# Fitting a helical minibinder to a Pseudomonas glutathione S-transferase

This site on a Pseudomonas glutathione S-transferase poses a problem of mixed chemistry: its helices expose hydrophobic side chains among charges of both signs. A binder must cover the oily surface while accommodating the polar groups around it.

Target sequence: MPGGLDQRLRALRLIGLGLVACEKSVQIYYERTLRPAHVQFEPWVERVEEQLAAAYSALERELEMQPLKTDGSIAQDGITLAVAWSFTNLVVPEQVEAGRFPRISEFTEYAEGLGVFVDTPIE

Starting binder, a 93-residue design with three helices: SEEEREMVKRFKEIIKKVAKRIKRHAKKFQRIIRRKGIKDKELLLEYYEEEKKVLSELLNFFGKYIYLMEGYGGLSEEEVEKIEKIIEKFEED

In silico complex, binder last:
Amino acid sequence: MPGGLDQRLRALRLIGLGLVACEKSVQIYYERTLRPAHVQFEPWVERVEEQLAAAYSALERELEMQPLKTDGSIAQDGITLAVAWSFTNLVVPEQVEAGRFPRISEFTEYAEGLGVFVDTPIE
Amino acid sequence: SEEEREMVKRFKEIIKKVAKRIKRHAKKFQRIIRRKGIKDKELLLEYYEEEKKVLSELLNFFGKYIYLMEGYGGLSEEEVEKIEKIIEKFEED
Repeated sequence: MPGGLDQRLRALRLIGLGLVACEKSVQIYYERTLRPAHVQFEPWVERVEEQLAAAYSALERELEMQPLKTDGSIAQDGITLAVAWSFTNLVVPEQVEAGRFPRISEFTEYAEGLGVFVDTPIE
Repeated sequence: SEEEREMVKRFKEIIKKVAKRIKRHAKKFQRIIRRKGIKDKELLLEYYEEEKKVLSELLNFFGKYIYLMEGYGGLSEEEVEKIEKIIEKFEED
């Protein structure tokens, strides 16, 4: 975690948004994957899809304003972001097609190359 | 660092459990729906009860991750509470 107050508050925001993305990904996966198409509740799942896109849009804006370090280190905010992104791509990849959130995608590629991530594959 | 490795490991374990639980639930309900259809009231009640159980388990998994941040992530209890408030405020919108 960073040491300055402003940087710690930003890190908490990134963590919170990443966890929102995880929760919304689960809700979409459950509704879109588990339910037959004719019994899906479209108004609700469309709102959840909007919330997922909003969470990742907010995360993308945060990285645009102040990129996360890619110097071989990673902190809790980066861990949360990278794992959340990988989870969304695992269960509902259509929600985050390549090119929508390029800074998140690029950071996640960095994170997945780190030893702590290579040692813990998602499977 | 060892703390970073442990956090990645734990979060990925949570994510894998969530994906596995959802997938198993989907297979169970698809078999039930094929056998009886969705117009059976008793089947619909069973489906909703299993849905509530799955969602509750997911909330518990994310709750565990938040408290691991206090232990392994270098976050204070106050900072964990701030994350919870950020999540709540976002969902109100």

Every structure here is predicted, and every binding outcome is computed from the modelled interface rather than measured. Each candidate is built on the baseline, the best design so far, and compared with it. Target residues are always identified as such; all others are the binder's.

## 1. Ile38→Phe + Lys39→Asp + Met69→Ile

Loop residue Ile38 rests on target His38 and Val39, while Lys39 has no consistent partner. Met69, in helix 2, touches target Ile15.

Adding these replacements should weaken binding. The candidate has no reliable modelled pose, so contacts cannot explain the decline. Reshaping two packing side chains may spoil the fit.

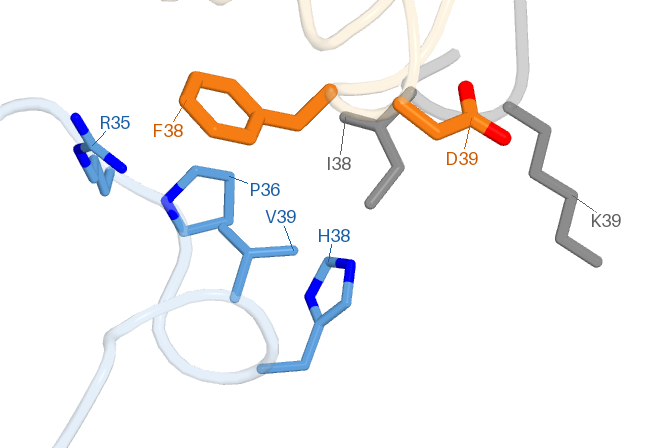
Ile38→Phe + Lys39→Asp near target Pro36, His38 and Val39, with old side chains gray, new ones orange and target residues blue. These views use one predicted model apiece and draw its polar contacts as dashes; a bond that most other predictions lack is treated as absent in the text.

## 2. Gln30→Phe + Phe62→Tyr + Leu75→Val

Gln30, in helix 1, grazes target Thr33 and Leu34. Phe62, in helix 2, lies against target Cys22 and Val26, and loop residue Leu75 against target Met1 and Leu12.

This binder is predicted to stick far less well than the baseline, and its placement is uncertain. Tyrosine may push a hydroxyl into a nonpolar patch, and valine may fall short of leucine's partners.

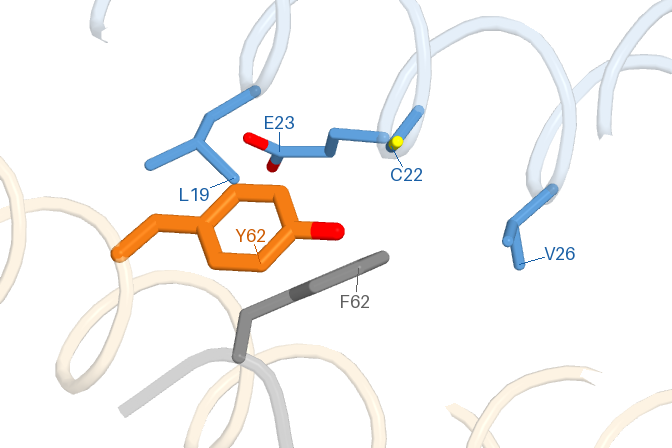
Phe62→Tyr, overlaid on the earlier pose, near target Leu19, Cys22, Glu23 and Val26.

## 3. Ile38→Tyr + Glu79→Pro

Ile38 contacts target His38 and Val39. Glu79, early in helix 3, forms a salt bridge with target Arg8 and touches target Leu12.

The pair lowers predicted affinity, and no dependable pose emerges. Proline cannot make the salt bridge, which is one plausible cost; the bulky ring at 38 could be another.

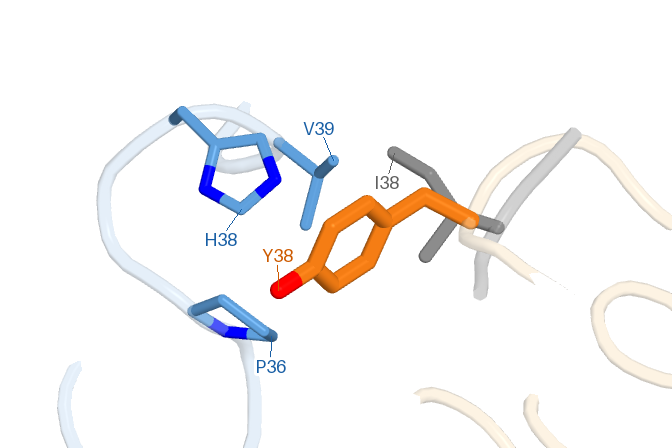
Ile38→Tyr, overlaid on the earlier pose, near target Pro36, His38 and Val39.

## 4. Ala26→Pro + Gln30→Ile + Tyr47→Leu

In helix 1, Ala26 sits against target Leu34, and Gln30 brushes target Thr33 and Leu34. Tyr47, in helix 2, leans on target Arg35.

As a variant of the baseline, this is a weaker binder in the model, with an unresolved position. Proline lacks the backbone NH that helical hydrogen bonding requires, so it may distort helix 1.

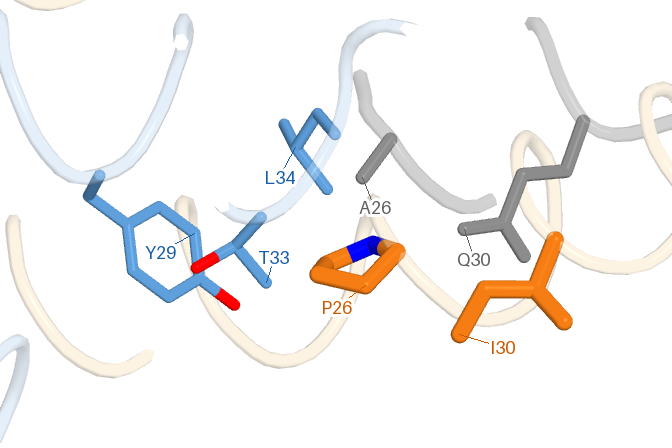
Ala26→Pro + Gln30→Ile near target Tyr29, Thr33 and Leu34.

## 5. Lys12→Val + Ile38→Phe + Ile87→Leu

Lys12, in helix 1, lies along target Val83, Phe117 and Thr120, pairs with target Glu112 and hydrogen-bonds to the target's Thr120 backbone. Ile38 meets target His38 and Val39. Ile87, in helix 3, covers target Gly16, Leu19 and Val20.

Computed affinity is much lower than the baseline's, without a trustworthy pose. Valine has neither lysine's reach nor its charge, making position 12 a likely contributor.

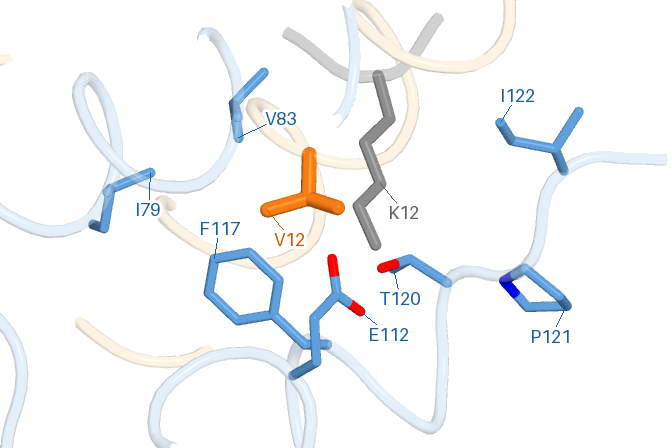
Lys12→Val near target Val83, Glu112, Phe117 and Thr120.

## 6. Lys23→Arg + Glu51→Arg + Glu70→Arg

Lys23, in helix 1, only skims target Tyr29. In helix 2, Glu51 touches target Tyr30 and pairs with target Arg35, while Glu70 has no regular contact.

For this candidate we'd expect stronger binding, and it becomes the baseline. Arg23 rests on target Leu90 and hydrogen-bonds to its backbone. Arg51 stays on target Tyr30 but now pairs with target Glu31, and Arg70 remains unengaged. Val18, Ala19 and Ile22 also gain contacts with target Phe87, Leu90 and Val91, respectively, although some packing is lost elsewhere. Arginine's long reach may seat helix 1 better, but the credit cannot be divided.

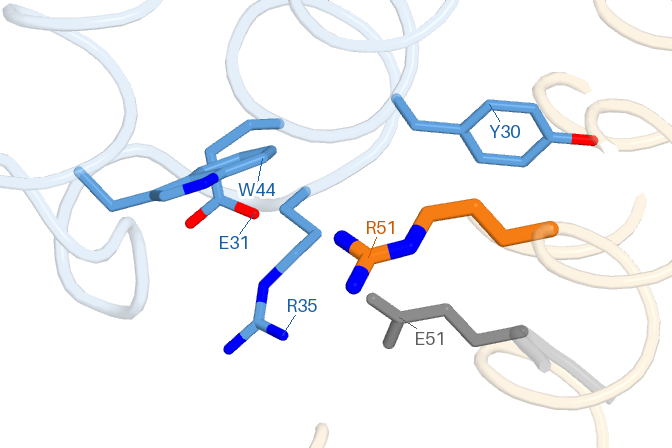
Glu51→Arg near target Tyr30, Glu31, Arg35 and Trp44.

## 7. Ala26→Pro + Tyr47→Leu + Glu92→Asn

Ala26 now touches target Tyr29 and Leu34. Tyr47 lies against target Tyr30, Leu34 and Arg35, hydrogen-bonding to the backbone of the first. Glu92, in the tail, grazes target Lys24, Arg47 and Gln51.

Making these replacements should loosen binding. Pro26 loses target Tyr29, Leu47 loses both packing and hydrogen bond at target Tyr30, and Asn92 finds no stable partner. Leucine's missing hydroxyl and proline's backbone strain could both matter.

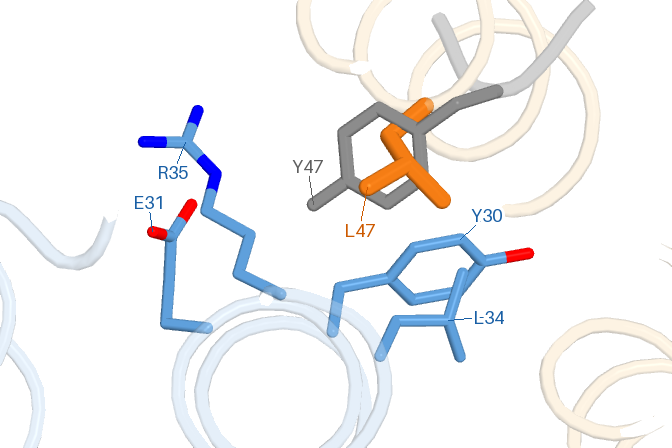
Tyr47→Leu near target Tyr30, Glu31, Leu34 and Arg35.

## 8. Glu13→Asn + Lys27→Arg + Glu92→Asn

In helix 1, Glu13 touches target Ile122 and Lys27 has no consistent partner. Glu92 skims target Lys24, Arg47 and Gln51.

This binder is predicted to hold the target better and is carried forward as the baseline. Asn13 and Arg27 make no lasting contact, and Asn92 only brushes target Arg47. The contacts do not explain the gain, though shedding two negative charges might contribute.

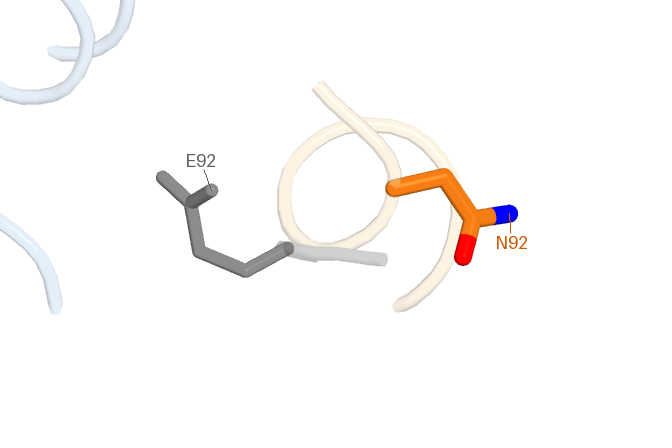
Glu92→Asn, with the old binder overlaid on the new pose and no target residue near enough to draw.

## 9. Arg5→Lys + Lys12→Arg + Leu58→Phe

Arg5, in helix 1, touches target Val116 and pairs with target Asp119. Lys12 lies along target Val83, Phe117, Thr120 and Ile122, binding target Glu112 and the adjacent backbone. Leu58, in helix 2, meets target Cys22.

These replacements sharply reduce predicted affinity and leave the pose undetermined. Both basic positions keep their charge, so crowding by Phe58 or the shorter reach of Lys5 is a possible cause.

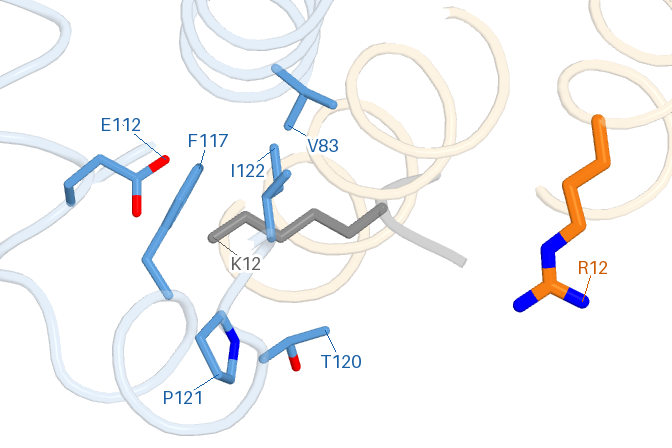
Lys12→Arg, overlaid on the earlier pose, near target Val83, Glu112, Phe117 and Thr120.

## 10. Val18→Ala + Arg23→Tyr + Ile87→Val

Val18, in helix 1, touches target Phe87. Arg23 packs against and hydrogen-bonds to target Leu90, and Ile87 covers target Leu19 and Val20.

The result is a much weaker binder in the model. Ala18 loses its partner, Tyr23 merely grazes target Leu34, and Val87 keeps only target Val20. Trimming two hydrophobic side chains probably leaves gaps, compounding the lost hydrogen bond.

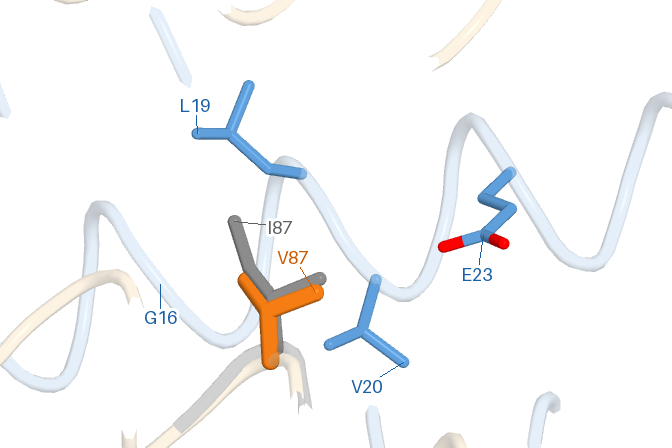
Ile87→Val near target Gly16, Leu19, Val20 and Glu23.

## 11. Lys12→Arg + Glu91→Gln

Lys12 pairs with target Glu112 and hydrogen-bonds to the backbone of target Phe117 and Thr120. Glu91, in the tail, sits against the like-charged target Glu23.

Computed affinity is higher, making this the baseline. Arg12 keeps lysine's contacts and adds a hydrogen bond to the side chain of target Thr120. Gln91 hydrogen-bonds to target Glu23, apparently turning repulsion into attraction. Either could drive the gain. Arg12 is evidently tolerated here, which points to its companions as the trouble in candidate 9.

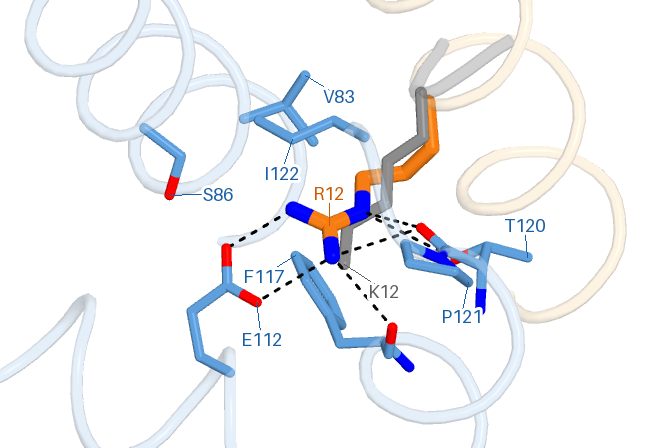
Lys12→Arg near target Glu112, Phe117, Thr120 and Ile122.

## 12. Glu50→His + Leu58→Met + Glu79→Asp

Glu50, in helix 2, brushes target Tyr30, and Leu58 touches target Cys22. Glu79 pairs with target Arg8 and rests on target Leu12.

Here we'd expect far weaker binding than the baseline's. Yet His50 still brushes target Tyr30, Met58 adds target Glu23 and Val26, and Asp79 keeps the salt bridge. These contacts do not account for the drop. Phe11 leaves target Cys22 and Arg12 loses its newest hydrogen bond, hinting that helix 1 shifts.

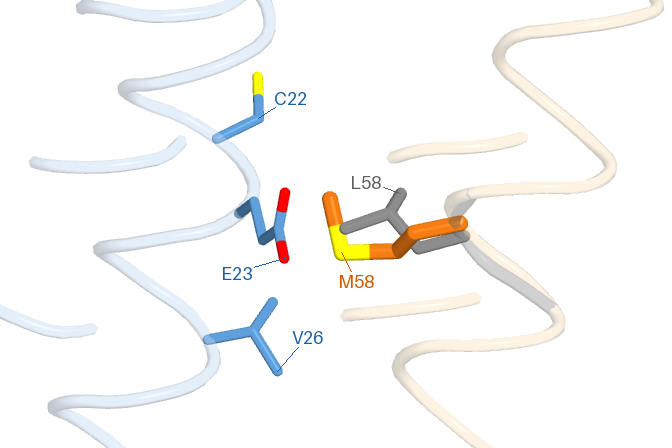
Leu58→Met near target Cys22, Glu23 and Val26.

## 13. Lys9→Arg + Ala26→Pro + Tyr47→Leu

Lys9, in helix 1, touches target Thr120, and Ala26 meets target Tyr29 and Leu34. Tyr47 lies on target Tyr30, Leu34 and Arg35, hydrogen-bonding to target Glu31 and the target's Tyr30 backbone.

Adding this set should make binding much weaker. Arg9 keeps lysine's contact, but Pro26 retains only target Leu34, and Leu47 only target Arg35. All three candidates combining Pro26 and Leu47 fall behind, which implicates the pair without separating their effects.

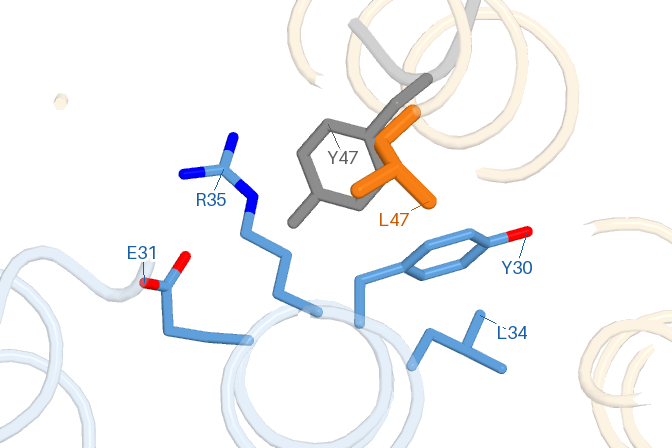
Tyr47→Leu beside target Tyr30, Glu31, Leu34 and Arg35.

## 14. Glu4→Ile + Tyr65→Ala + Glu79→Asp

Glu4, in helix 1, touches target Ile79. Tyr65, in helix 2, covers target Leu19 and hydrogen-bonds to target Thr80. Glu79 engages target Arg8 and Leu12.

This binder is predicted to stick far more poorly than the baseline. Ile4 only grazes target Ile74 and Ile79, Ala65 loses both partners, and Asp79 keeps both. Removing tyrosine's ring and hydroxyl seems the clearest cost, although Asp79 also features in candidate 12's large decline.

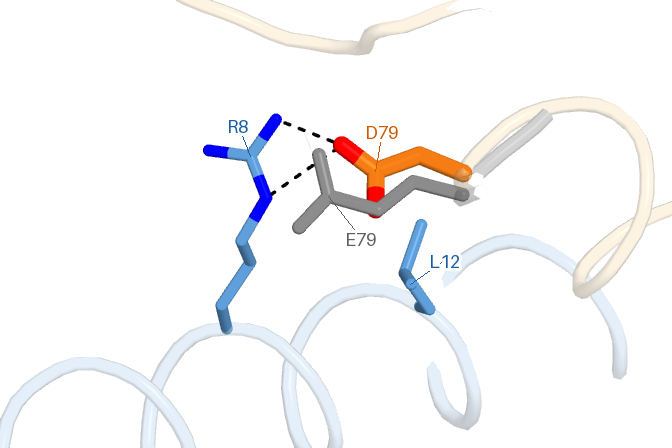
Glu79→Asp near target Arg8 and Leu12.

## 15. Lys9→Arg + Met69→Tyr

Lys9 rests on target Thr120, and Met69 lies against target Ile15 and Gln76.

The pair greatly reduces predicted affinity. Arg9 stays on target Thr120, but Tyr69 loses target Ile15 and scarcely reaches target Gln76. Flexible methionine may fit where a rigid ring cannot. Arg9 is not cleared, however: as in candidate 13, nearby Arg12 loses its bond to the target's Phe117 backbone.

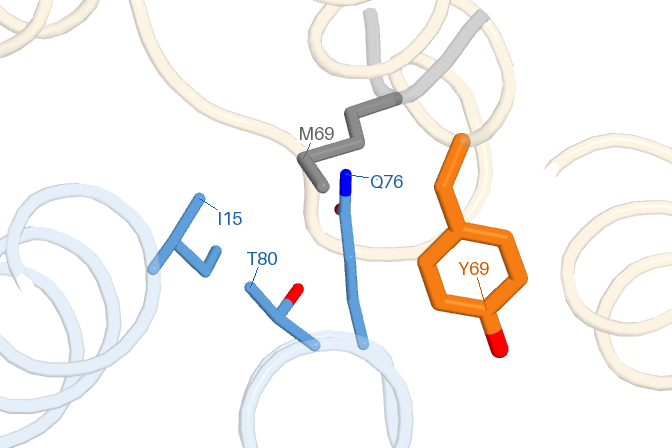
Met69→Tyr near target Ile15, Gln76 and Thr80.

## 16. Phe11→Trp + Lys16→Gly + Arg51→Tyr

In helix 1, Phe11 nests among target Leu19, Cys22, Thr80 and Val83, and Lys16 touches target Ile122. Arg51 lies on target Tyr30 and pairs with target Glu31.

This variant is computed to be a far weaker binder. Trp11 trades target Thr80 for target Ile79, Gly16 hardly reaches target Ile122, and Tyr51 touches target Gln27 and Tyr30 without a salt bridge. An oversized ring, a helix-loosening glycine and the missing charge may each contribute.

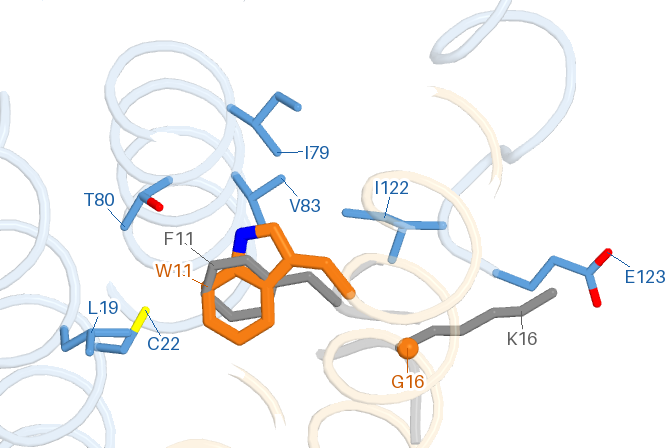
Phe11→Trp + Lys16→Gly near target Leu19, Cys22, Thr80, Val83 and Ile122.

## What this target wants

Candidate 11 is the best overall, with a confidently modelled interface and much stronger predicted binding than the start. It carries Lys12→Arg + Glu13→Asn + Lys23→Arg + Lys27→Arg + Glu51→Arg + Glu70→Arg + Glu91→Gln + Glu92→Asn.

Final binder: SEEEREMVKRFRNIIKKVAKRIRRHARKFQRIIRRKGIKDKELLLEYYEERKKVLSELLNFFGKYIYLMRGYGGLSEEEVEKIEKIIEKFQND

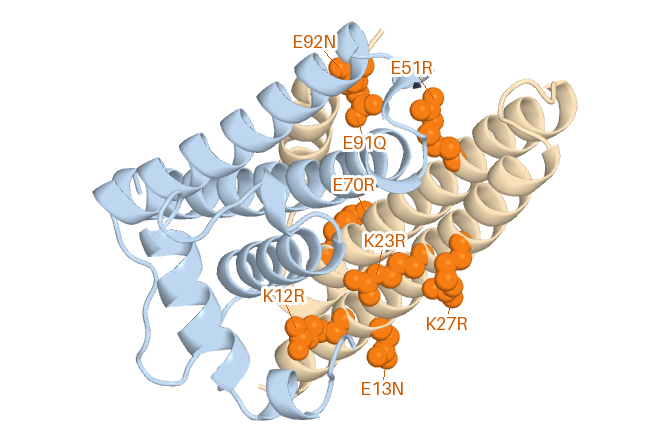
The final complex, with the target pale blue, the binder pale orange and side chains that differ from the start as orange spheres.

The predictions favor keeping the hydrophobic center. Phe11, Leu58, Phe62, Tyr65 and Ile87 cover the patch around target Leu19 and Cys22, while Met69 meets target Ile15 and Val18 meets target Phe87. Tyrosine at 47 and 65 supplies both packing and hydrogen bonds.

Around that center, they favor matched polar groups: Arg12 for target Glu112 and the nearby backbone, Arg23 for the target's Leu90 backbone, Arg51 for target Glu31, and Glu79 for target Arg8. Neutral amides suit the tail, where Gln91 hydrogen-bonds to target Glu23 and, in the final model, Asn92 to target Gln51.

Because replacements come in groups, the warnings are provisional. The predictions argue against helical prolines or glycines, aromatics at 38, resizing the central side chains, stripping either tyrosine's hydroxyl and ring, and placing an acid against target Glu23.